# Design review: a minibinder against a Streptomyces tetratricopeptide repeat protein

The starting design was an 89-residue helical minibinder directed at a tetratricopeptide repeat protein from Streptomyces, or possibly one domain of it. All structures and outcomes described here were computed, and none was measured.

Target sequence: MIHAKLGDLTAAEEHLHLALDIHGLDRKRTRAIVLADLGHVQLKRGNSETALATWREFLDCADGVQSVRINDGLTNIAARVTSMPDSRAAAELGERIAARA

Starting design: MKSTKERSREALDEVRRASGRPSDVLAEVLEMIAEIIAKSDEEPDDDDLARLMFLVGAALRAASRPEAREAARRFSAFLQRVQRERAAQ

The two are predicted to dock like this:
């Protein structure tokens, strides 16, 4: 039995926070960085709609946050959504990433 | 004394060796881990450590072979120990 359906963002968030226990650190920044990675794994599992929802949450969480890791996440997501030409959700993500630059 | 980066690289190698022919998901997760390790400092910062802990957890769930699951579990335990030691400082 595999509990590796990484589309359950609530369960994934709880697992990561319990395992990491990042004391007093900017949980907003760290959460955003992990959400970017979660979306890539979800996409690899074939869960493209879930991945796009996760990346929307990444963008919301990263709003106003300055970090090299956030910028790397944006670049990687932008590259992935370019390969999804028939998805309105992917196009909207791409536009949000471009507007943030 | 080996750095956290070097020990993580060794732990990743153990998971890779134990995985045989990994599924597409496991292979992708392992490559993501490898990239983070390659770009990290000798003592990874908190962001890299958080990413490694998440992805090693994903690898543990994706691994089907008992040997790979055990190697991934050891990797997870190692990273948790690093995090706890930093929090105590």
């Amino acid at each position: 039995m595999i509990h590796a359906k990484l589309g359950d963002l609530t369960a994934a968030e709880e697992h990561l926070h319990l395992a990491l226990d990042i004391h007093g650190l900017d949980r907003k920044r760290t959460r955003a960085i992990v959400l970017a990675d979660l979306g890539h794994v979800q996409l690899k599992r074939g869960n493209s709609e879930t991945a796009l929802a996760t990346w929307r949450e990444f963008l919301d969480c990263a709003d106003g946050v300055q970090s090299v890791r956030i910028n790397d996440g944006l670049t990687n997501i932008a590259a992935r959504v370019t390969s999804m030409p028939d998805s309105r959700a992917a196009a909207e993500l791409g536009e949000r990433i471009a507007a943030r630059a | 004394m080996k750095s956290t980066k070097e020990r993580s690289r060794e732990a990743l190698d153990e998971v890779r060796r134990a995985s045989g022919r990994p599924s597409d998901v496991l292979a992708e997760v392992l490559e993501m881990i490898a990239e983070i390790i390659a770009k990290s400092d000798e003592e990874p910062d908190d962001d890299d450590l958080a990413r490694l802990m998440f992805l090693v957890g994903a690898a543990l769930r994706a691994a089907s072979r008992p040997e790979a699951r055990e190697a991934a579990r050891r990797f997870s335990a190692f990273l948790q120990r690093v995090q706890r030691e930093r929090a105590a400082q």

The binder lay against the target mainly through helices 2 and 3. From helix 2, Val25, Glu28, Val29 and Met32 covered the target's Asp37, Val41, Lys44 and Arg45. From helix 3, Met53 met target Ala19, Phe54 rested against Val34, Asp37 and Leu38, and Arg61 hydrogen-bonded to His15. The binder's Asp45, Asp47 and Asp48 faced the target's Arg29 and Arg69, while its Arg51 paired with Asp37.

Each mutant was compared with the parent, meaning the best design up to that point.

## 1. Q83M

In silico, Q83M left affinity about where it was. Gln83, on binder helix 4, had only grazed the target's Ala19 and Ile22. Methionine settled against both, and binder Met53 and Ser76 picked up contacts with target His15. These additions brought no clear advantage, so the starting design remained the parent.

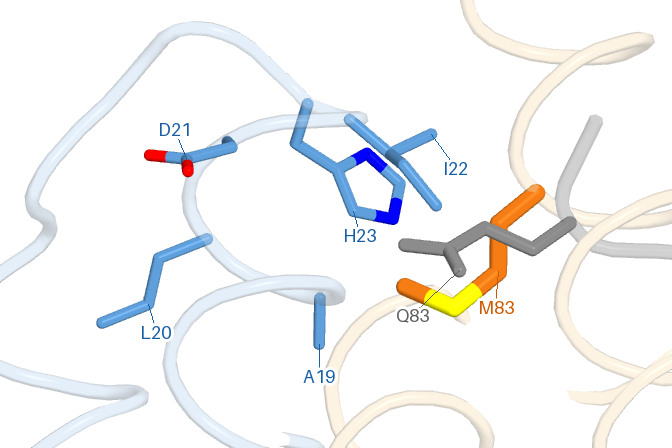
Q83M beside target residues Ala19 to His23, with the old side chain gray, the new one orange and the target's residues blue. Each close-up shows one of several predicted models, with close polar atoms joined by dashes; the text goes by what most predictions agree on, which may be fewer bonds.

## 2. L49G and R51M

With L49G and R51M, predicted binding went down sharply, and the mutant could not be placed reliably. Both positions lay on binder helix 3. Leu49 had no steady target contact, but Arg51 had leaned on target Ile33 and formed a salt bridge with Asp37. Methionine could not keep that charge pair, and glycine may have loosened the helix.

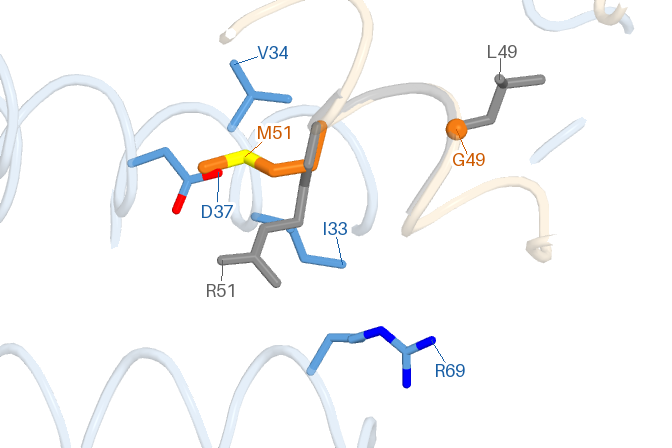
R51M and L49G, overlaid on the parent's pose, with target Ile33, Val34, Asp37 and Arg69.

## 3. D45W

Relative to the parent, D45W made a far poorer predicted binder, with no dependable binding mode. Asp45, in the loop before binder helix 3, had formed a salt bridge with target Arg69. This lone replacement suggested that the site needed a small acidic side chain and was ill suited to a bulky, neutral ring.

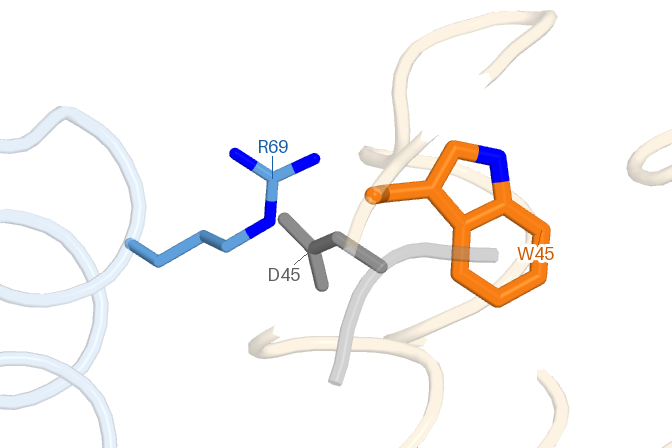
D45W next to target Arg69.

## 4. K39N and Q83I

The computed effect of K39N and Q83I on binding was strongly negative, leaving the pose uncertain. Binder Lys39, on helix 2, had no steady target contact, and Gln83 only brushed target Ala19 and Ile22, so lost contacts explained little. Asparagine and branched isoleucine both favor helices less than the residues they replaced, which may have mattered.

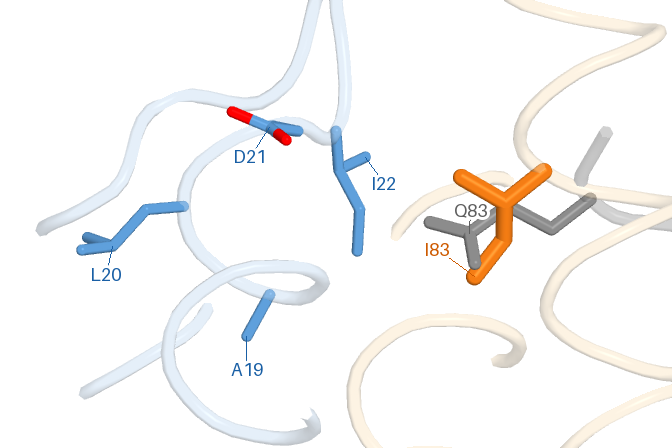
Q83I with target Ala19, Leu20, Asp21 and Ile22.

## 5. I36E and F54I

After I36E and F54I, the binder showed a large loss in predicted affinity and no longer docked convincingly. Binder Ile36, on helix 2, had just reached target Asp37, so glutamate there risked repulsion. Phe54 had spanned target Val34, Asp37 and Leu38, a surface that the smaller isoleucine probably could not cover. Either replacement could have been responsible.

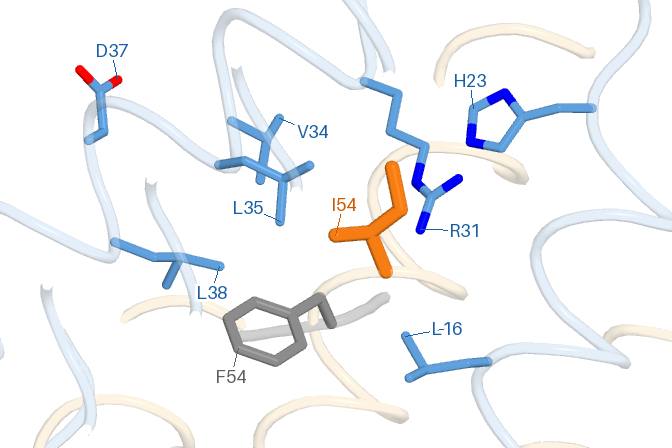
F54I among target residues including Leu16, Val34, Asp37 and Leu38.

## 6. M53L

The M53L mutant was improved in predicted binding and became the parent. On binder helix 3, Met53 had touched target Ala19, whereas leucine engaged Leu18 and Ile22. Nearby, binder Asp46 and Leu49 gained contacts with Ile22, and Ala50 with Ala19. The more compact leucine apparently let this stretch of helix sit more snugly against a nonpolar patch.

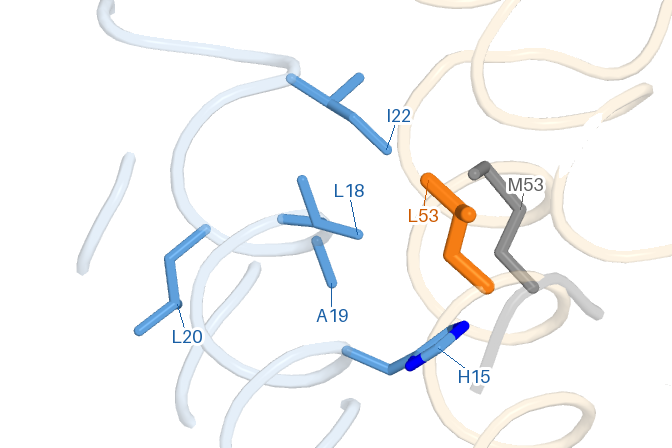
M53L with target His15, Leu18, Ala19, Leu20 and Ile22.

## 7. R51Y and Q83M

In silico, R51Y with Q83M lowered affinity greatly and gave no trustworthy pose. Tyrosine removed the salt bridge from binder Arg51 to target Asp37. Since Q83M had been neutral earlier, suspicion fell on R51Y. In this parent, however, binder Gln83 hydrogen-bonded to the backbone of target Leu18, a bond methionine could not keep.

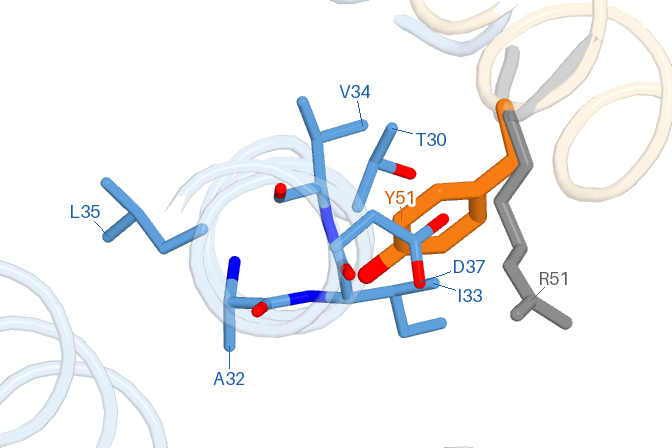
R51Y, overlaid on the parent's pose, with target residues including Thr30, Ile33, Val34 and Asp37.

## 8. A50K and F54Y

With A50K and F54Y, modelled binding fell steeply, and no clear complex emerged. Binder Ala50 had fitted against target Ala19, where a long, charged lysine may have lacked room. Phe54 had nestled among target Leu16, Val34, Asp37 and Leu38, and tyrosine would have pushed a hydroxyl into that mostly nonpolar site.

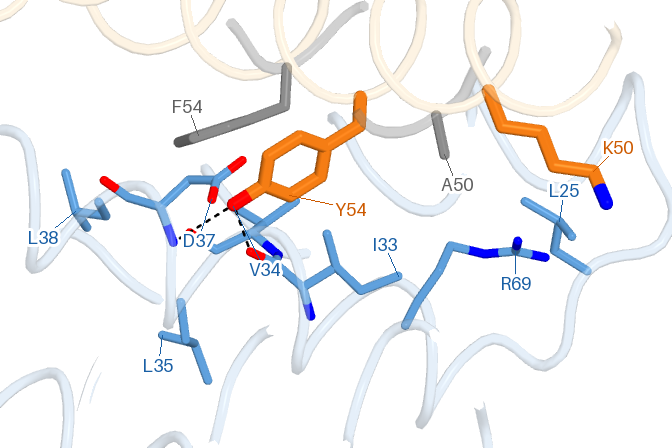
F54Y and A50K with target residues including Ile33, Val34, Asp37 and Leu38.

## 9. Q83R

Relative to the parent, Q83R made a much poorer predicted binder. Binder Gln83 had hydrogen-bonded to the backbone of target Leu18 and rested on Ile22, but arginine found no steady partner. The pose shifted, and binder Asp46, Leu49 and Ala50 lost the contacts gained with M53L. In this setting, the longer side chain seemed to unseat the binder.

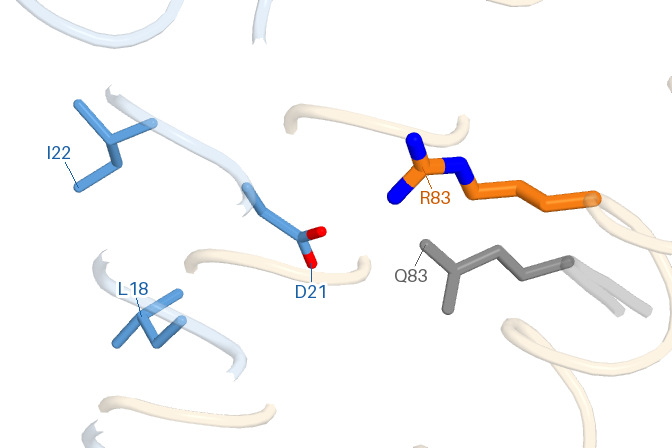
Q83R with target Leu18, Asp21 and Ile22.

## 10. M32E and L55E

The predicted effect of M32E and L55E on binding was heavily negative, and the binder's placement became unreliable. Binder Met32 had lain against target Asp37 and His40, while Leu55, on helix 3, skimmed Asp37 and Val41. Two glutamates there probably both removed nonpolar cover and repelled Asp37.

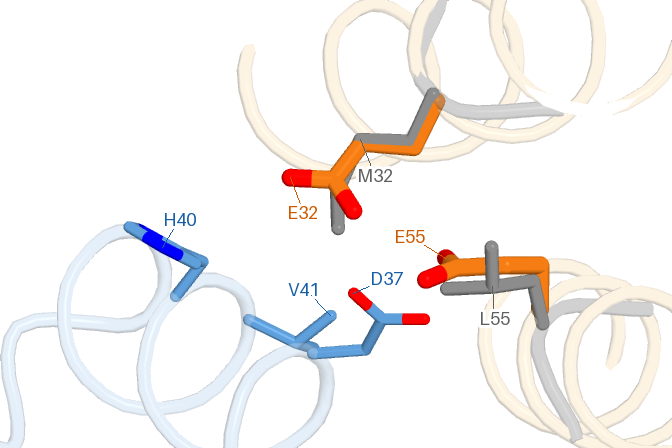
M32E and L55E, overlaid on the parent's pose, with target Asp37, His40 and Val41.

## 11. D47L and Q80N

After D47L and Q80N, the binder showed a large loss in computed affinity and lacked a well-defined pose. Asp47, near the start of binder helix 3, had formed a salt bridge with target Arg29 and touched Ile33 and Arg69. Leucine offered those arginines no countercharge. On helix 4, asparagine also shortened a side chain that had reached target Leu18, so the two effects could not be separated.

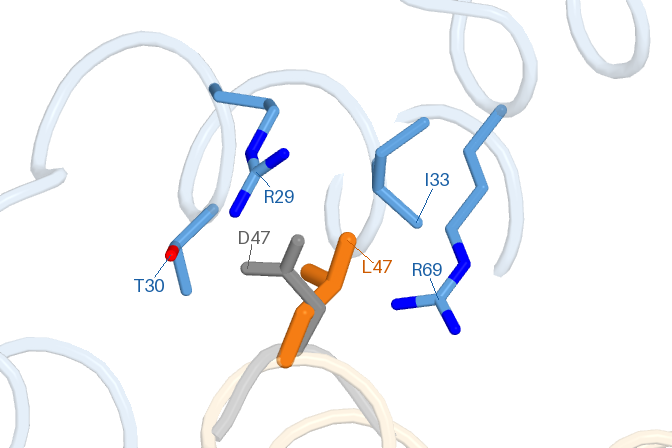
D47L with target Arg29, Thr30, Ile33 and Arg69.

## 12. D24Q and M32Q

The mutant carrying D24Q and M32Q was badly impaired in predicted binding, with no credible docking. Binder Asp24, on helix 2, had only fleeting contact with target Lys44, so Met32, against Asp37 and His40, looked the greater loss. Glutamine carries no charge, hinting that position 32 needed nonpolar character as well as freedom from repulsion.

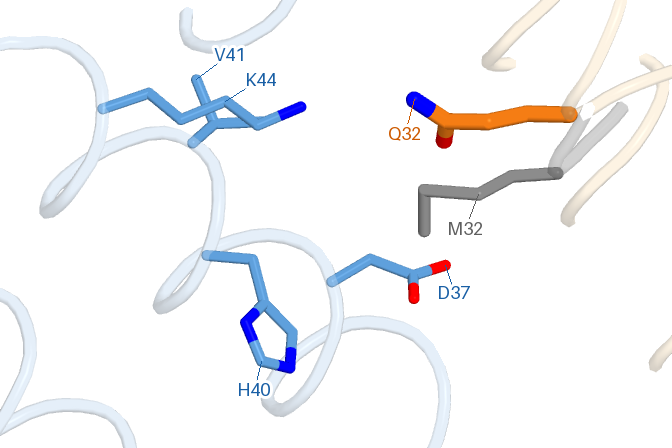
M32Q with target Asp37, His40, Val41 and Lys44.

## 13. D24P and R61E

In silico, D24P with R61E raised affinity, and this mutant became the parent. Binder Pro24 grazed target Lys44 much as aspartate had. Arg61, on helix 3, had touched target Asp8 but sat close to the like-charged Arg45, whereas glutamate lay against Ala11.

Binder Phe54 traded target Leu16 for His15, the backbone of Gly57 took over from Ser76 in hydrogen-bonding to His15, and Leu55 settled against Asp37. Relief of the repulsion was a plausible cause, though proline may also have steadied the start of helix 2.

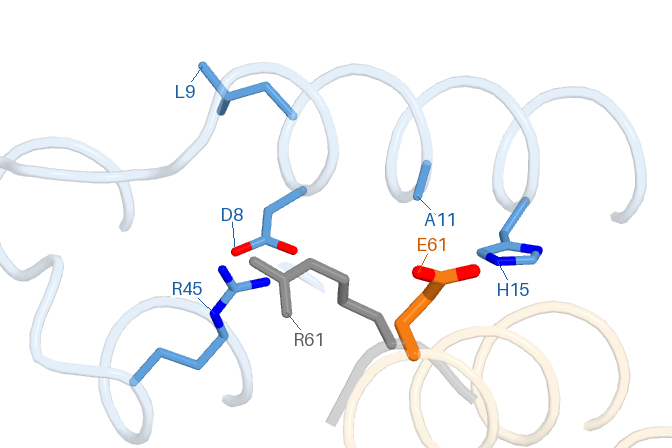
R61E with target Asp8, Leu9, Ala11, His15 and Arg45.

## 14. F54Y and L55Q

With F54Y and L55Q, predicted binding dropped a long way, and no pose could be assigned with confidence. Binder Phe54 had sat among target His15, Val34, Asp37 and Leu38, with Leu55 against Asp37. Both replacements added polar groups to the middle of the interface, where shedding water was probably costly. As before, tyrosine had not been tested alone.

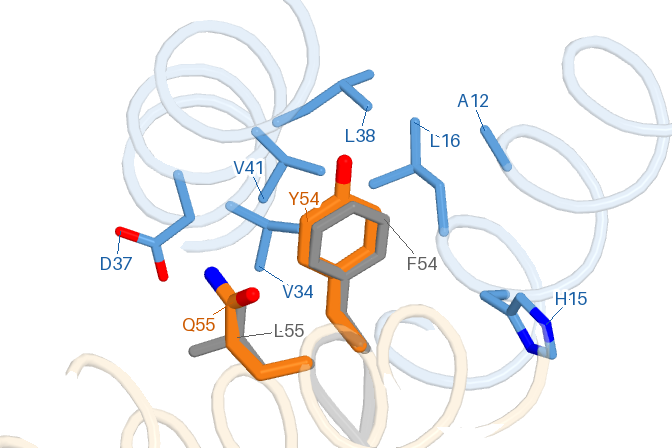
F54Y and L55Q, overlaid on the parent's pose, with target residues including His15, Val34, Asp37, Leu38 and Val41.

## 15. S8T and Q83R

Relative to the parent, S8T with Q83R made a better predicted binder, and both were carried forward. Position 8, on binder helix 1, had no steady target contact before or after. Gln83 had hydrogen-bonded to the backbone of target Leu18 and Asp21. Arginine bonded to the backbone of Leu18 and Ala19 and lay along Ala19 and Ile22. Binder Leu53, Phe54 and Leu60 gained contacts with target His15, Leu16 and Ala11 respectively, while Asp46 and Leu49 let go of Ile22.

Q83R alone had been very damaging in mutant 9. Its fit therefore seemed to depend on S8T, on the inherited D24P and R61E, or on some combination of them.

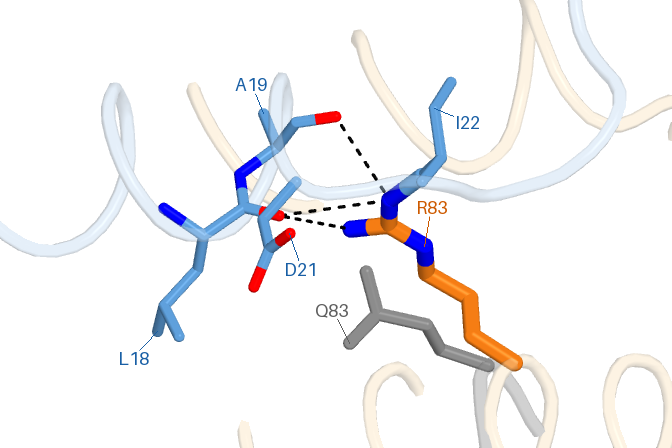
Q83R with target Leu18, Ala19, Asp21 and Ile22.

## 16. A50F and R51H

The modelled effect of A50F and R51H on binding was severely negative, and the complex was left unresolved. Phenylalanine put a large ring where binder Ala50 had fitted against target Ala19. Histidine, shorter than arginine and mostly uncharged, was unlikely to sustain the salt bridge to target Asp37.

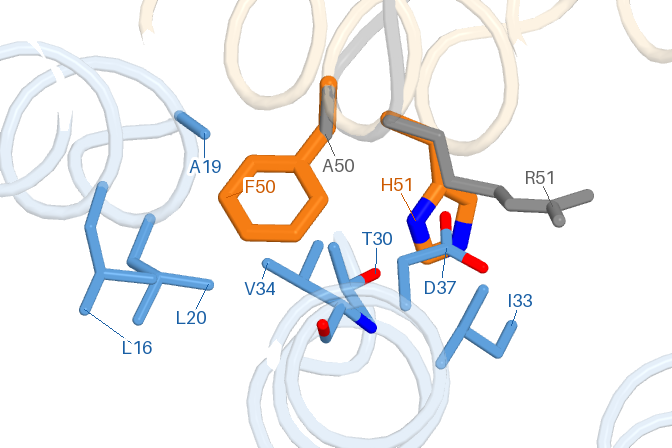
R51H and A50F, overlaid on the parent's pose, with target residues including Ala19, Ile33, Val34 and Asp37.

## 17. R51E and L53I

After R51E and L53I, the binder showed a major loss in predicted affinity and adopted a different pose. Binder Glu51 lay against target Arg27, away from the former partners Ile33 and Asp37. Ile53 held no steady contact, whereas leucine had met target His15 and Leu18. Reversing the charge opposite Asp37 may have displaced the binder, although isoleucine's different branching could have contributed.

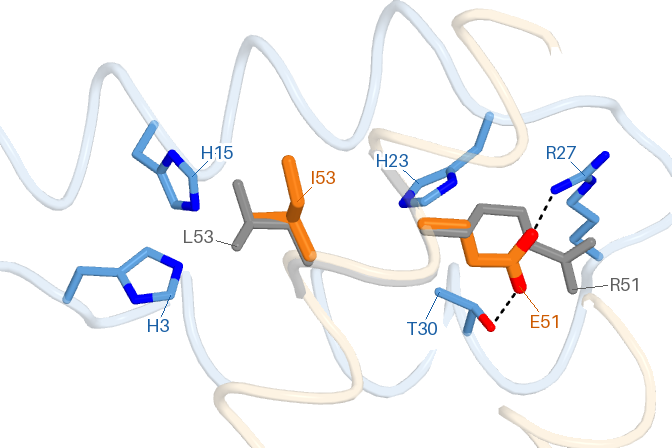
R51E and L53I, with the parent laid onto the new pose, near target His3, His15, His23, Arg27 and Thr30.

## 18. G57V and R83L

The mutant carrying G57V and R83L was greatly impaired in computed binding, so the parent stood. On binder helix 3, valine pressed against target Ala11, Ala12 and His15, which glycine had only skimmed. Leu83 gave up arginine's hydrogen bonds to the backbone of target Leu18 and Ala19, and met His23 instead. Binder Ala50, Leu53 and Leu60 each lost a contact. Valine may have wedged the helices apart, leucine may have released helix 4, or both.

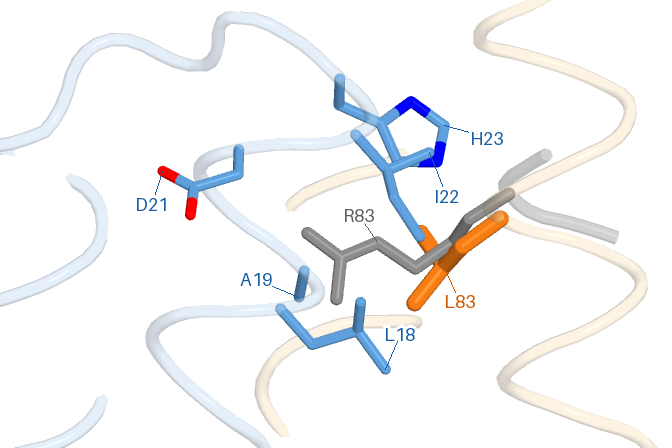
R83L with target Leu18, Ala19, Asp21, Ile22 and His23.

## The best design

Mutant 15 was the best overall, carrying S8T, D24P, M53L, R61E and Q83R. Its predicted binding was far better than that of the starting design, and its interface was modelled with confidence.

Final design: MKSTKERTREALDEVRRASGRPSPVLAEVLEMIAEIIAKSDEEPDDDDLARLLFLVGAALEAASRPEAREAARRFSAFLQRVRRERAAQ

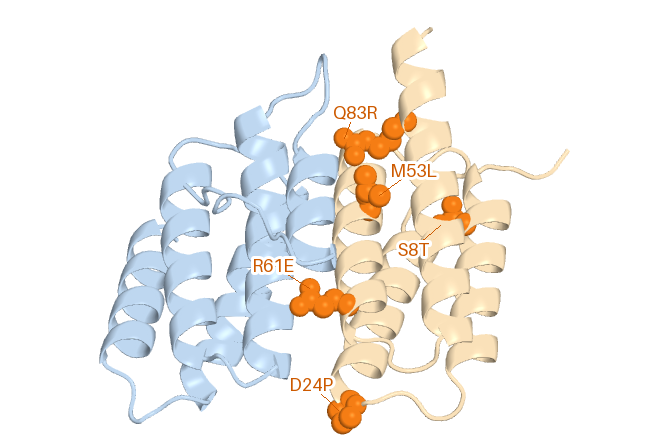
The whole final complex, with the target pale blue, the binder pale orange and the side chains that differ from the start as orange spheres.

## What this target wants from a binder

The predictions favored a nonpolar center, with binder Phe54 against target Leu16, Val34 and Leu38, Leu53 against His15 and Leu18, and Met32 against Asp37 and Val41. Polar replacements at binder positions 32, 54 and 55, and larger side chains at Ala50 and Gly57, appeared only in much poorer mutants. All were paired with other replacements, so their individual costs remained uncertain.

Around that center, the predictions favored matched charges. Binder Asp45, Asp47 and Asp48 answered target Arg29 and Arg69, and even the single loss of Asp45 to tryptophan was costly. Binder Arg51 paired with target Asp37, and every mutant lacking it fared far worse, though none changed it alone. In the final model, binder Glu61 formed a salt bridge with target Arg45 and hydrogen-bonded to Thr10 and the backbone of Ala12, which argued against a positive charge at position 61.

At the edge, binder Arg83 bonded to the backbone of target Leu18 and Ala19, but was favored only alongside the other retained replacements. Overall, the predictions favored keeping the nonpolar center closely fitted and the salt bridges intact, and avoiding added bulk where the helices met or new acidic groups opposite target Asp37.